Client: The target is a cupin domain-containing protein from Pseudomonadota: MDRLSIAGALGTLTDSGESYKRLLEKADFDVGMYKPGEIDDQTPHIRDEIYIVASGTGTFFCAGERQEFGPGDVFYVAAGVEHRFETFSNDFATWVVFLGART

The starting nanobody, numbered sequentially along its chain, is: QVQLQESGGGLVQAGGSLRLSCAASGSLSSNYIMGWYRQAPGKEREQVAGILDPERIFYADSVKGRFTISRDNDTVYLQMNSLKPEDTAVYYCAAYDEDEAFLISDIDYWGQGTQVTVSS

The two are predicted to dock like this:
Amino acid sequence: MDRLSIAGALGTLTDSGESYKRLLEKADFDVGMYKPGEIDDQTPHIRDEIYIVASGTGTFFCAGERQEFGPGDVFYVAAGVEHRFETFSNDFATWVVFLGART
Amino acid sequence: QVQLQESGGGLVQAGGSLRLSCAASGSLSSNYIMGWYRQAPGKEREQVAGILDPERIFYADSVKGRFTISRDNDTVYLQMNSLKPEDTAVYYCAAYDEDEAFLISDIDYWGQGTQVTVSS
Repeated sequence: MDRLSIAGALGTLTDSGESYKRLLEKADFDVGMYKPGEIDDQTPHIRDEIYIVASGTGTFFCAGERQEFGPGDVFYVAAGVEHRFETFSNDFATWVVFLGART
Repeated sequence: QVQLQESGGGLVQAGGSLRLSCAASGSLSSNYIMGWYRQAPGKEREQVAGILDPERIFYADSVKGRFTISRDNDTVYLQMNSLKPEDTAVYYCAAYDEDEAFLISDIDYWGQGTQVTVSS
């Protein structure tokens, strides 16, 4: 059984000292946890992705539009689309699911 | 160790064009993205464009339709047309593996930067 939990994922980030870590990898997707520091300074991505808010609140920018979010909210972002978490609470964390195989 | 070297920056009037080049001094892995970032005074470094191959290219919204990125092996180019004063910045070449560099702070290789100044 492949199971991830928010507490387990956040513990892994804390133990590694990293803001992002891939935790489950399959041929056609992977699942990670992302907990940004003061700003969201991600690189652009070449795969489609899904964010699933694990905790916290804030504002998400994507393709010129802004949307407030809370726990459990889901965002889909197509490959290459400009996006960022512009503001967020101190406890913000999100699942990141990258879709598609790597080349 | 790979080193990235930019060229082609300079001073240009608004509406003009410049072409930036960046060459790697070593071999990059085939899964490395090459791209351009820029930093204006007092601002954070921001993504401009990136390319893995001709089918996987991305642009910041602010440059779409004006800038074109292209790549030949370990050399990346940025054609900048219809330049505006707000494009004034130091432009940095970057190379990274998406799996290894989720954040800008994790990018493997940076160039030294080339100044682009667009006068009104």

Consultant: All structures and outcomes here are computed by structure prediction, and none is measured in an experiment.

Client: What does M34L/Y96F/L103R/I104P do? The binder's M34 has no steady contact. In CDR3, Y96 touches target T43, L103 touches Y34, D41 and Q42, and I104 contacts D41 and T43.

Consultant: Computed binding goes down sharply, leaving no reliable pose. Proline cannot donate a backbone hydrogen bond, so it may break the one between binder I104 and target D41, though the other swaps could also contribute.

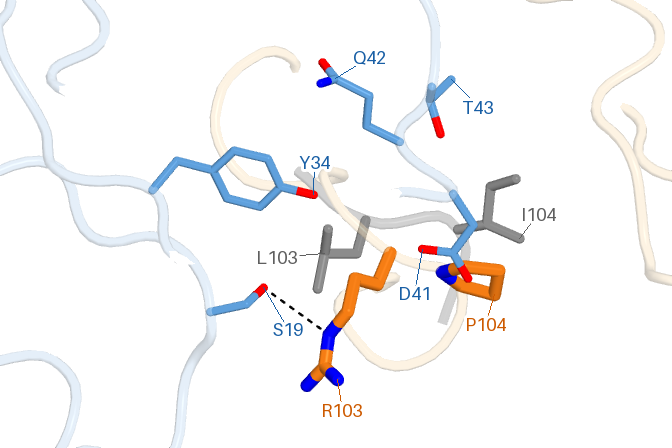
L103R/I104P beside target Y34, D41 and Q42, with old side chains gray, new ones orange and target residues blue. Throughout, dashed lines are the polar contacts of just the one model drawn; a bond that most other predictions lack is treated as absent in the text.

Client: And L52V/F58E/F102E/L103H? In CDR2, L52 grazes target I46 and T103, while F58 rests on P44, I46 and G80. CDR3's F102 sits among target Y20, Y34, Q42, H45 and F98.

Consultant: Predicted binding is far weaker, and the binder cannot be placed reliably. Putting charges where aromatic rings were packed is a plausible cause.

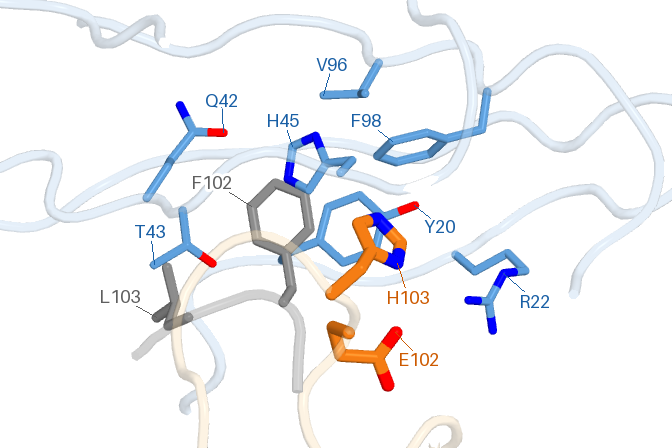
F102E/L103H near target Y20, Q42, H45 and F98.

Client: What about I33P/F58W/E98G/F102I? CDR1's I33 touches target I46, and CDR3's E98 hydrogen-bonds to target H45 and the I46 backbone.

Consultant: Computed binding drops a long way, with no dependable pose. Proline and glycine may disturb the loops, and isoleucine may fit the aromatic pocket poorly; these effects cannot be separated.

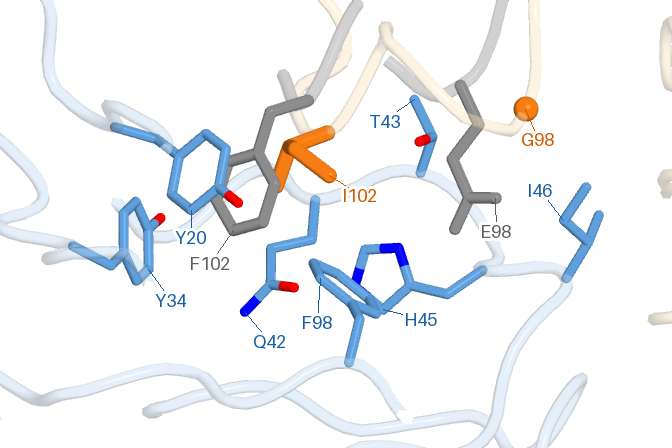
F102I/E98G near target Y34, H45, I46 and F98.

Client: L103Y alone, replacing the leucine against target Y34, D41 and Q42?

Consultant: Predicted binding is much weaker. No trustworthy structure emerges, so I can only infer that the rigid ring fits badly here.

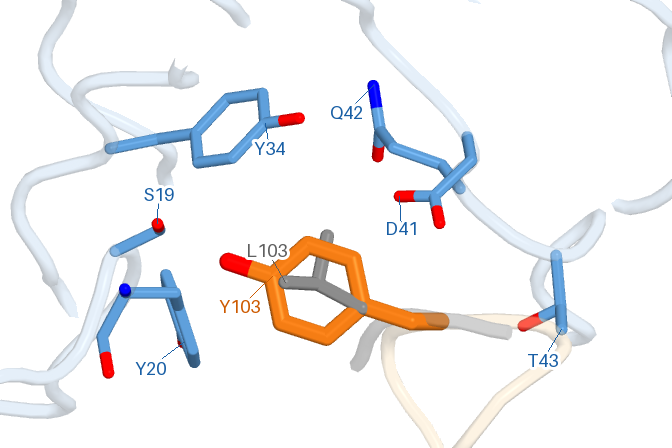
L103Y beside target Y34, D41 and Q42.

Client: How does Y96K/S105L fare? Y96 lies against target T43, and S105 only brushes target D41.

Consultant: Computed binding goes down steeply, without a settled pose. Either swap might change how CDR3 folds, so the starting nanobody remains the parent sequence.

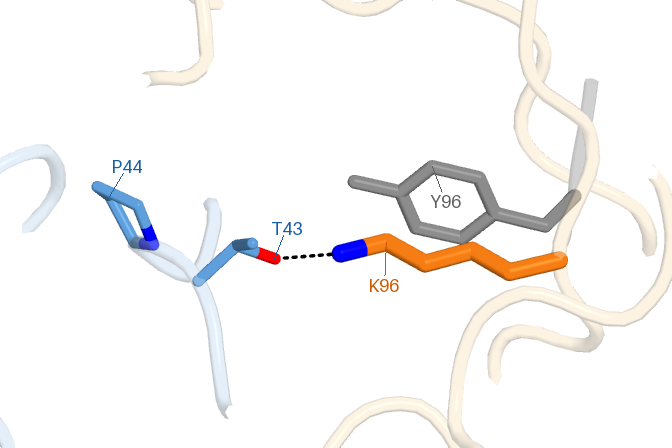
Y96K near target T43 and P44.

Client: And E98W, at the glutamate bonded to target H45 and I46?

Consultant: Predicted binding is stronger, and this becomes the parent sequence. Tryptophan gives up those hydrogen bonds and lies against target I46, R47 and R102. Its broad ring suits both isoleucine and the flat ends of arginines, which probably outweighs the loss.

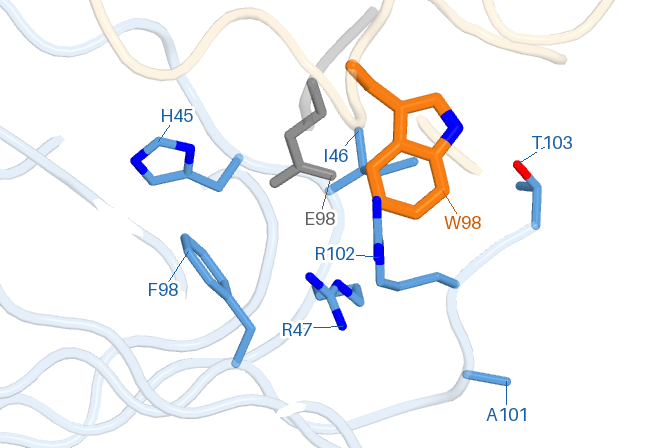
E98W near target H45, I46, R47 and R102.

Client: What about L103R by itself, where leucine touches target Y34, D41 and Q42?

Consultant: Computed binding goes down, so the swap is not kept. Arginine gains a salt bridge to target D41 and a hydrogen bond to S19, but stops packing against Y34 and Q42. Exposed polar contacts compete with water and may not repay that here.

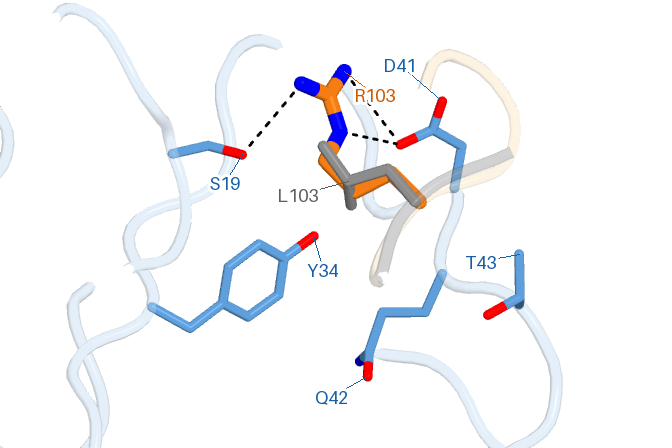
L103R near target S19, Y34 and D41.

Client: F58I/Y96W/W98E/F102Q? F58 now touches target P44 and G80, Y96 touches T43, W98 covers I46, R47 and R102, and F102 occupies the aromatic pocket.

Consultant: Predicted binding is far weaker, and the pose is uncertain. Undoing the helpful tryptophan and removing the pocket's ring are both likely costs.

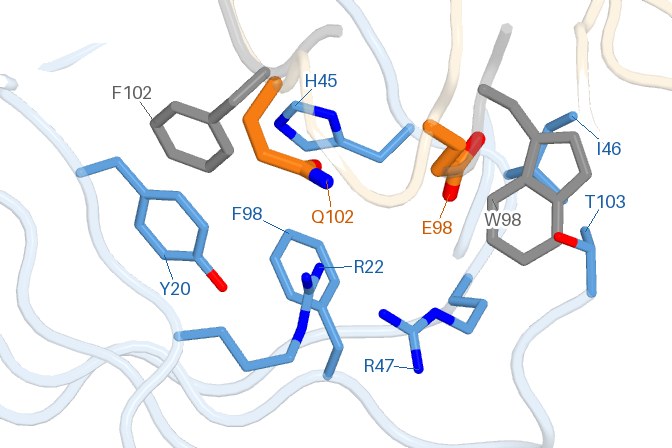
F102Q/W98E near target Y20, H45, I46 and R47.

Client: And S29D/Y96F/W98E/L103G? CDR1's S29 has no steady contact, while the others pack against the target as before.

Consultant: Computed binding falls heavily. Binder D29 stays uninvolved, F96 loses target T43, E98 keeps only I46, and G103 just skims the surface. The binder's A101 and F102 each lose a hydrogen bond to target T43, suggesting a loosened CDR3 despite some new contacts elsewhere.

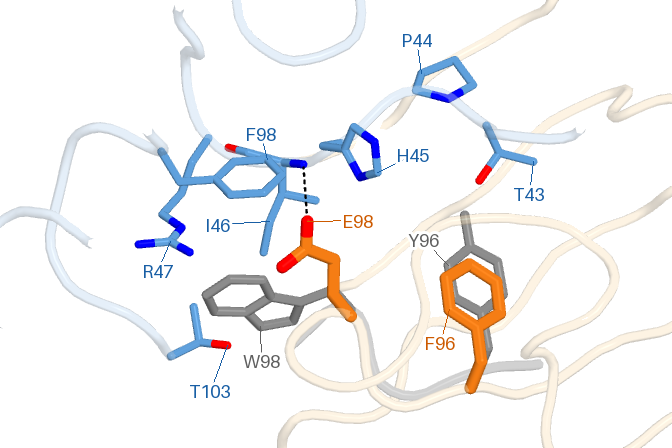
W98E/Y96F near target T43, I46 and R47.

Client: What does F58Y do to the ring on target P44 and G80?

Consultant: Predicted binding is about the same, and the parent sequence stays. Tyrosine keeps the same contacts, its hydroxyl apparently adding little.

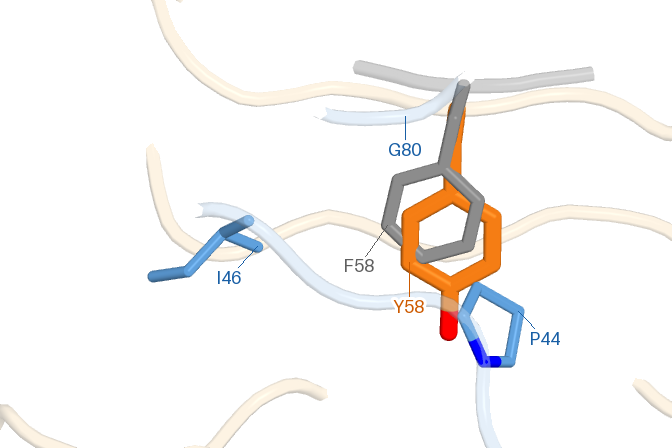
F58Y near target P44, I46 and G80.

Client: A101Y? This CDR3 alanine hydrogen-bonds to target T43 through its backbone.

Consultant: Computed binding goes down markedly. The bond disappears and tyrosine hardly reaches T43. Its bulk may distort the loop, though the contacts alone don't explain so large a drop.

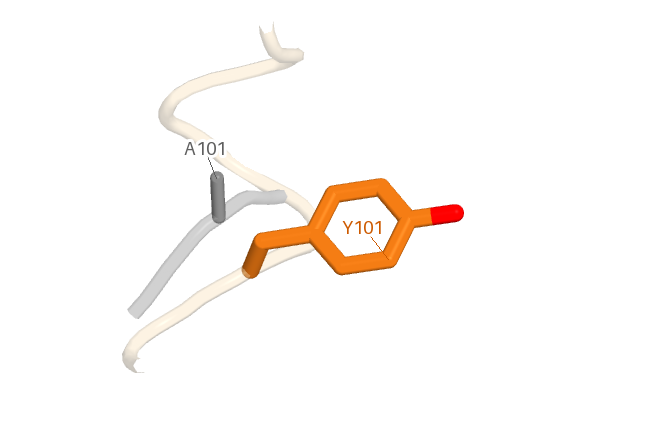
A101Y, with no target residue close enough to be drawn.

Client: And F102Y, in the pocket lined by target Y20, Y34, Q42, H45, V96 and F98?

Consultant: Predicted binding is essentially unchanged, so phenylalanine stays. Tyrosine keeps most of the packing and the backbone bonds to target T43, adding a hydrogen bond to Q42 while losing V96. Either ring seems to fit.

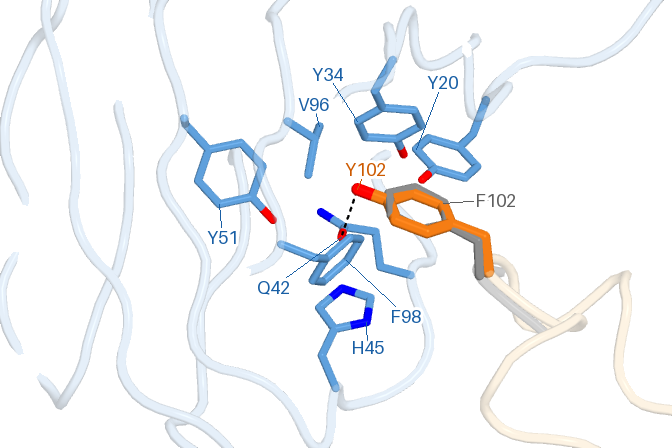
F102Y among target Y20, Y34, Q42, H45 and F98.

Client: What about F102L/I107H, changing that pocket residue and a CDR3 isoleucine that starts out against target T43?

Consultant: Predicted binding is much weaker, with no reliable placement. Leucine is hydrophobic but lacks a flat face for the aromatic lining, although histidine could share the blame.

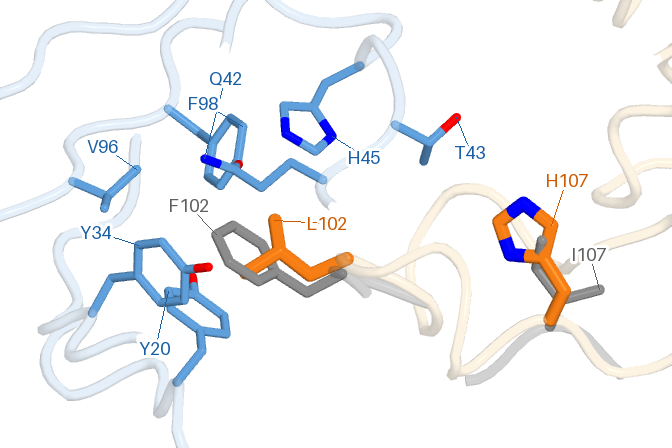
F102L/I107H near target Y34, T43, H45 and F98.

Client: F102S/I104Q? Besides the pocket, that involves the isoleucine whose backbone pairs with target D41.

Consultant: Computed binding goes far down, and no clear pose remains. Serine would leave the pocket largely empty, and glutamine may lose isoleucine's packing.

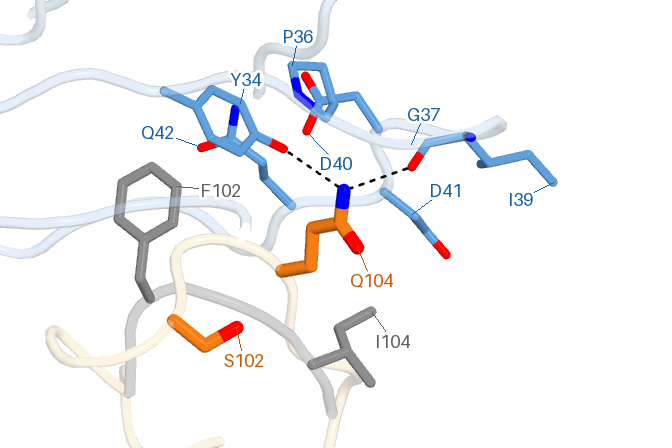
F102S/I104Q near target Y34, D41 and Q42.

Client: How about F58N/Y96M/D99A/F102Y? CDR3's D99 forms salt bridges with target R22 and R102; the others touch P44 and G80, T43, and the pocket, respectively.

Consultant: Predicted binding is far weaker. Binder N58 loses target P44, and A99 loses the salt bridges but bonds to both arginines through its backbone. M96 still touches target T43, and Y102 stays seated. Since F102Y alone is neutral, the cause probably lies among the other swaps.

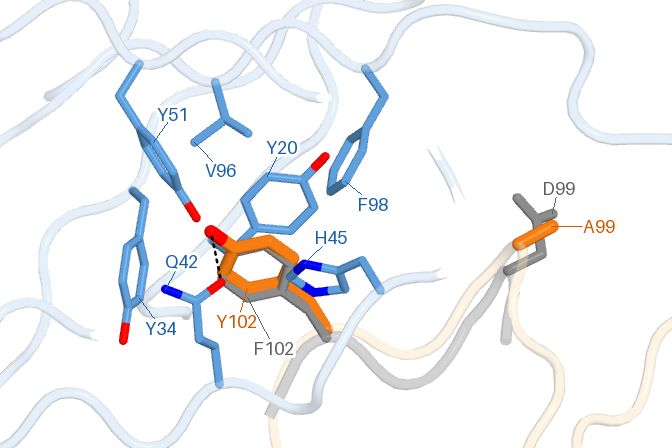
F102Y/D99A near target Y20, Y34, H45 and F98.

Client: And D99T/L103R, replacing the aspartate paired with those arginines and the leucine on target Y34, D41 and Q42?

Consultant: Computed binding goes up, giving a new parent sequence. T99 hydrogen-bonds through its backbone to target R22 and R102, while binder R103 again reaches target S19 and D41. Binder A101 loses its bond to target T43, evidently a tolerable loss. L103R alone hurts, so D99T makes the difference in this pairing, though the contacts don't show why.

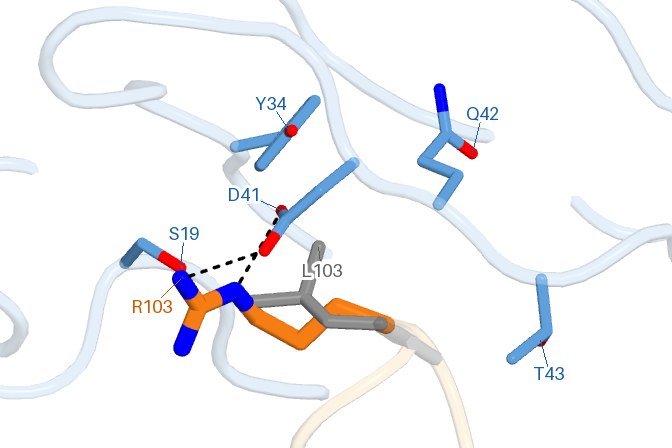
L103R beside target S19, Y34, D41 and Q42.

Client: What about N31K/I57T/F58Y/A101V? CDR1's N31 and CDR2's I57 have no steady contacts, F58 touches target P44, I46 and G80, and A101 now only grazes target T43.

Consultant: Predicted binding is stronger, and these swaps are carried forward. Binder K31 makes no steady contact, T57 brushes target G80, Y58 keeps P44 and G80, and V101 grazes T43. Elsewhere, binder L52 settles against target I46, and I104 against Q42 and T43. The loops may sit more snugly, but no single swap can take the credit.

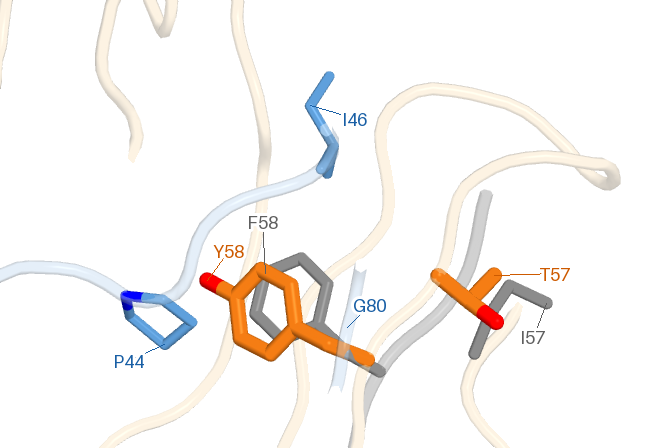
F58Y/I57T near target P44, I46 and G80.

Client: Which design is best overall?

Consultant: That one, carrying N31K/I57T/F58Y/E98W/D99T/A101V/L103R. Its predicted binding is far stronger than the start's, with a confidently modelled interface: QVQLQESGGGLVQAGGSLRLSCAASGSLSSKYIMGWYRQAPGKEREQVAGILDPERTYYADSVKGRFTISRDNDTVYLQMNSLKPEDTAVYYCAAYDWTEVFRISDIDYWGQGTQVTVSS

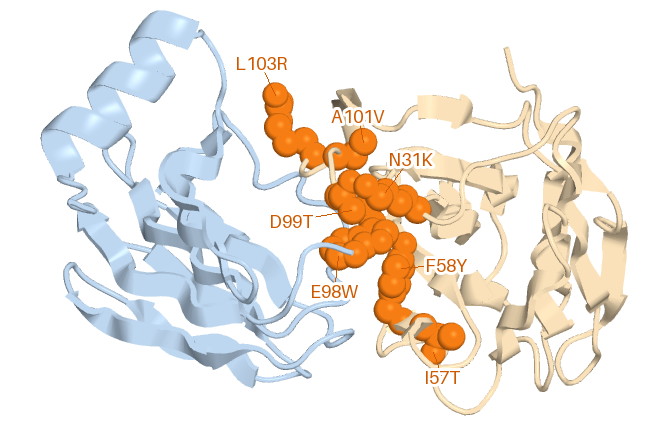
The whole final complex, with the target pale blue, the binder pale orange and side chains that differ from the start as orange spheres.

Client: What does this target want from a binder?

Consultant: The predictions favor a CDR3 lying along the target's D41 to R47 loop, with binder positions 102 and 104 bonded to the backbone of target T43 and D41. Position 102 suits phenylalanine or tyrosine in the aromatic pocket, and 98 suits tryptophan against target I46, R47 and R102. Either phenylalanine or tyrosine serves at 58, over target P44 and G80.

The best design also keeps binder Y96, I104 and I107 against target T43, although those positions are never changed alone. At 103, leucine works, while arginine appears in improved designs only alongside T99, so a new salt bridge is no guarantee. The predictions argue against tyrosine at 101 or 103 and, less directly because other swaps accompany them, against proline at 104 and nonaromatic residues at 58 or 102.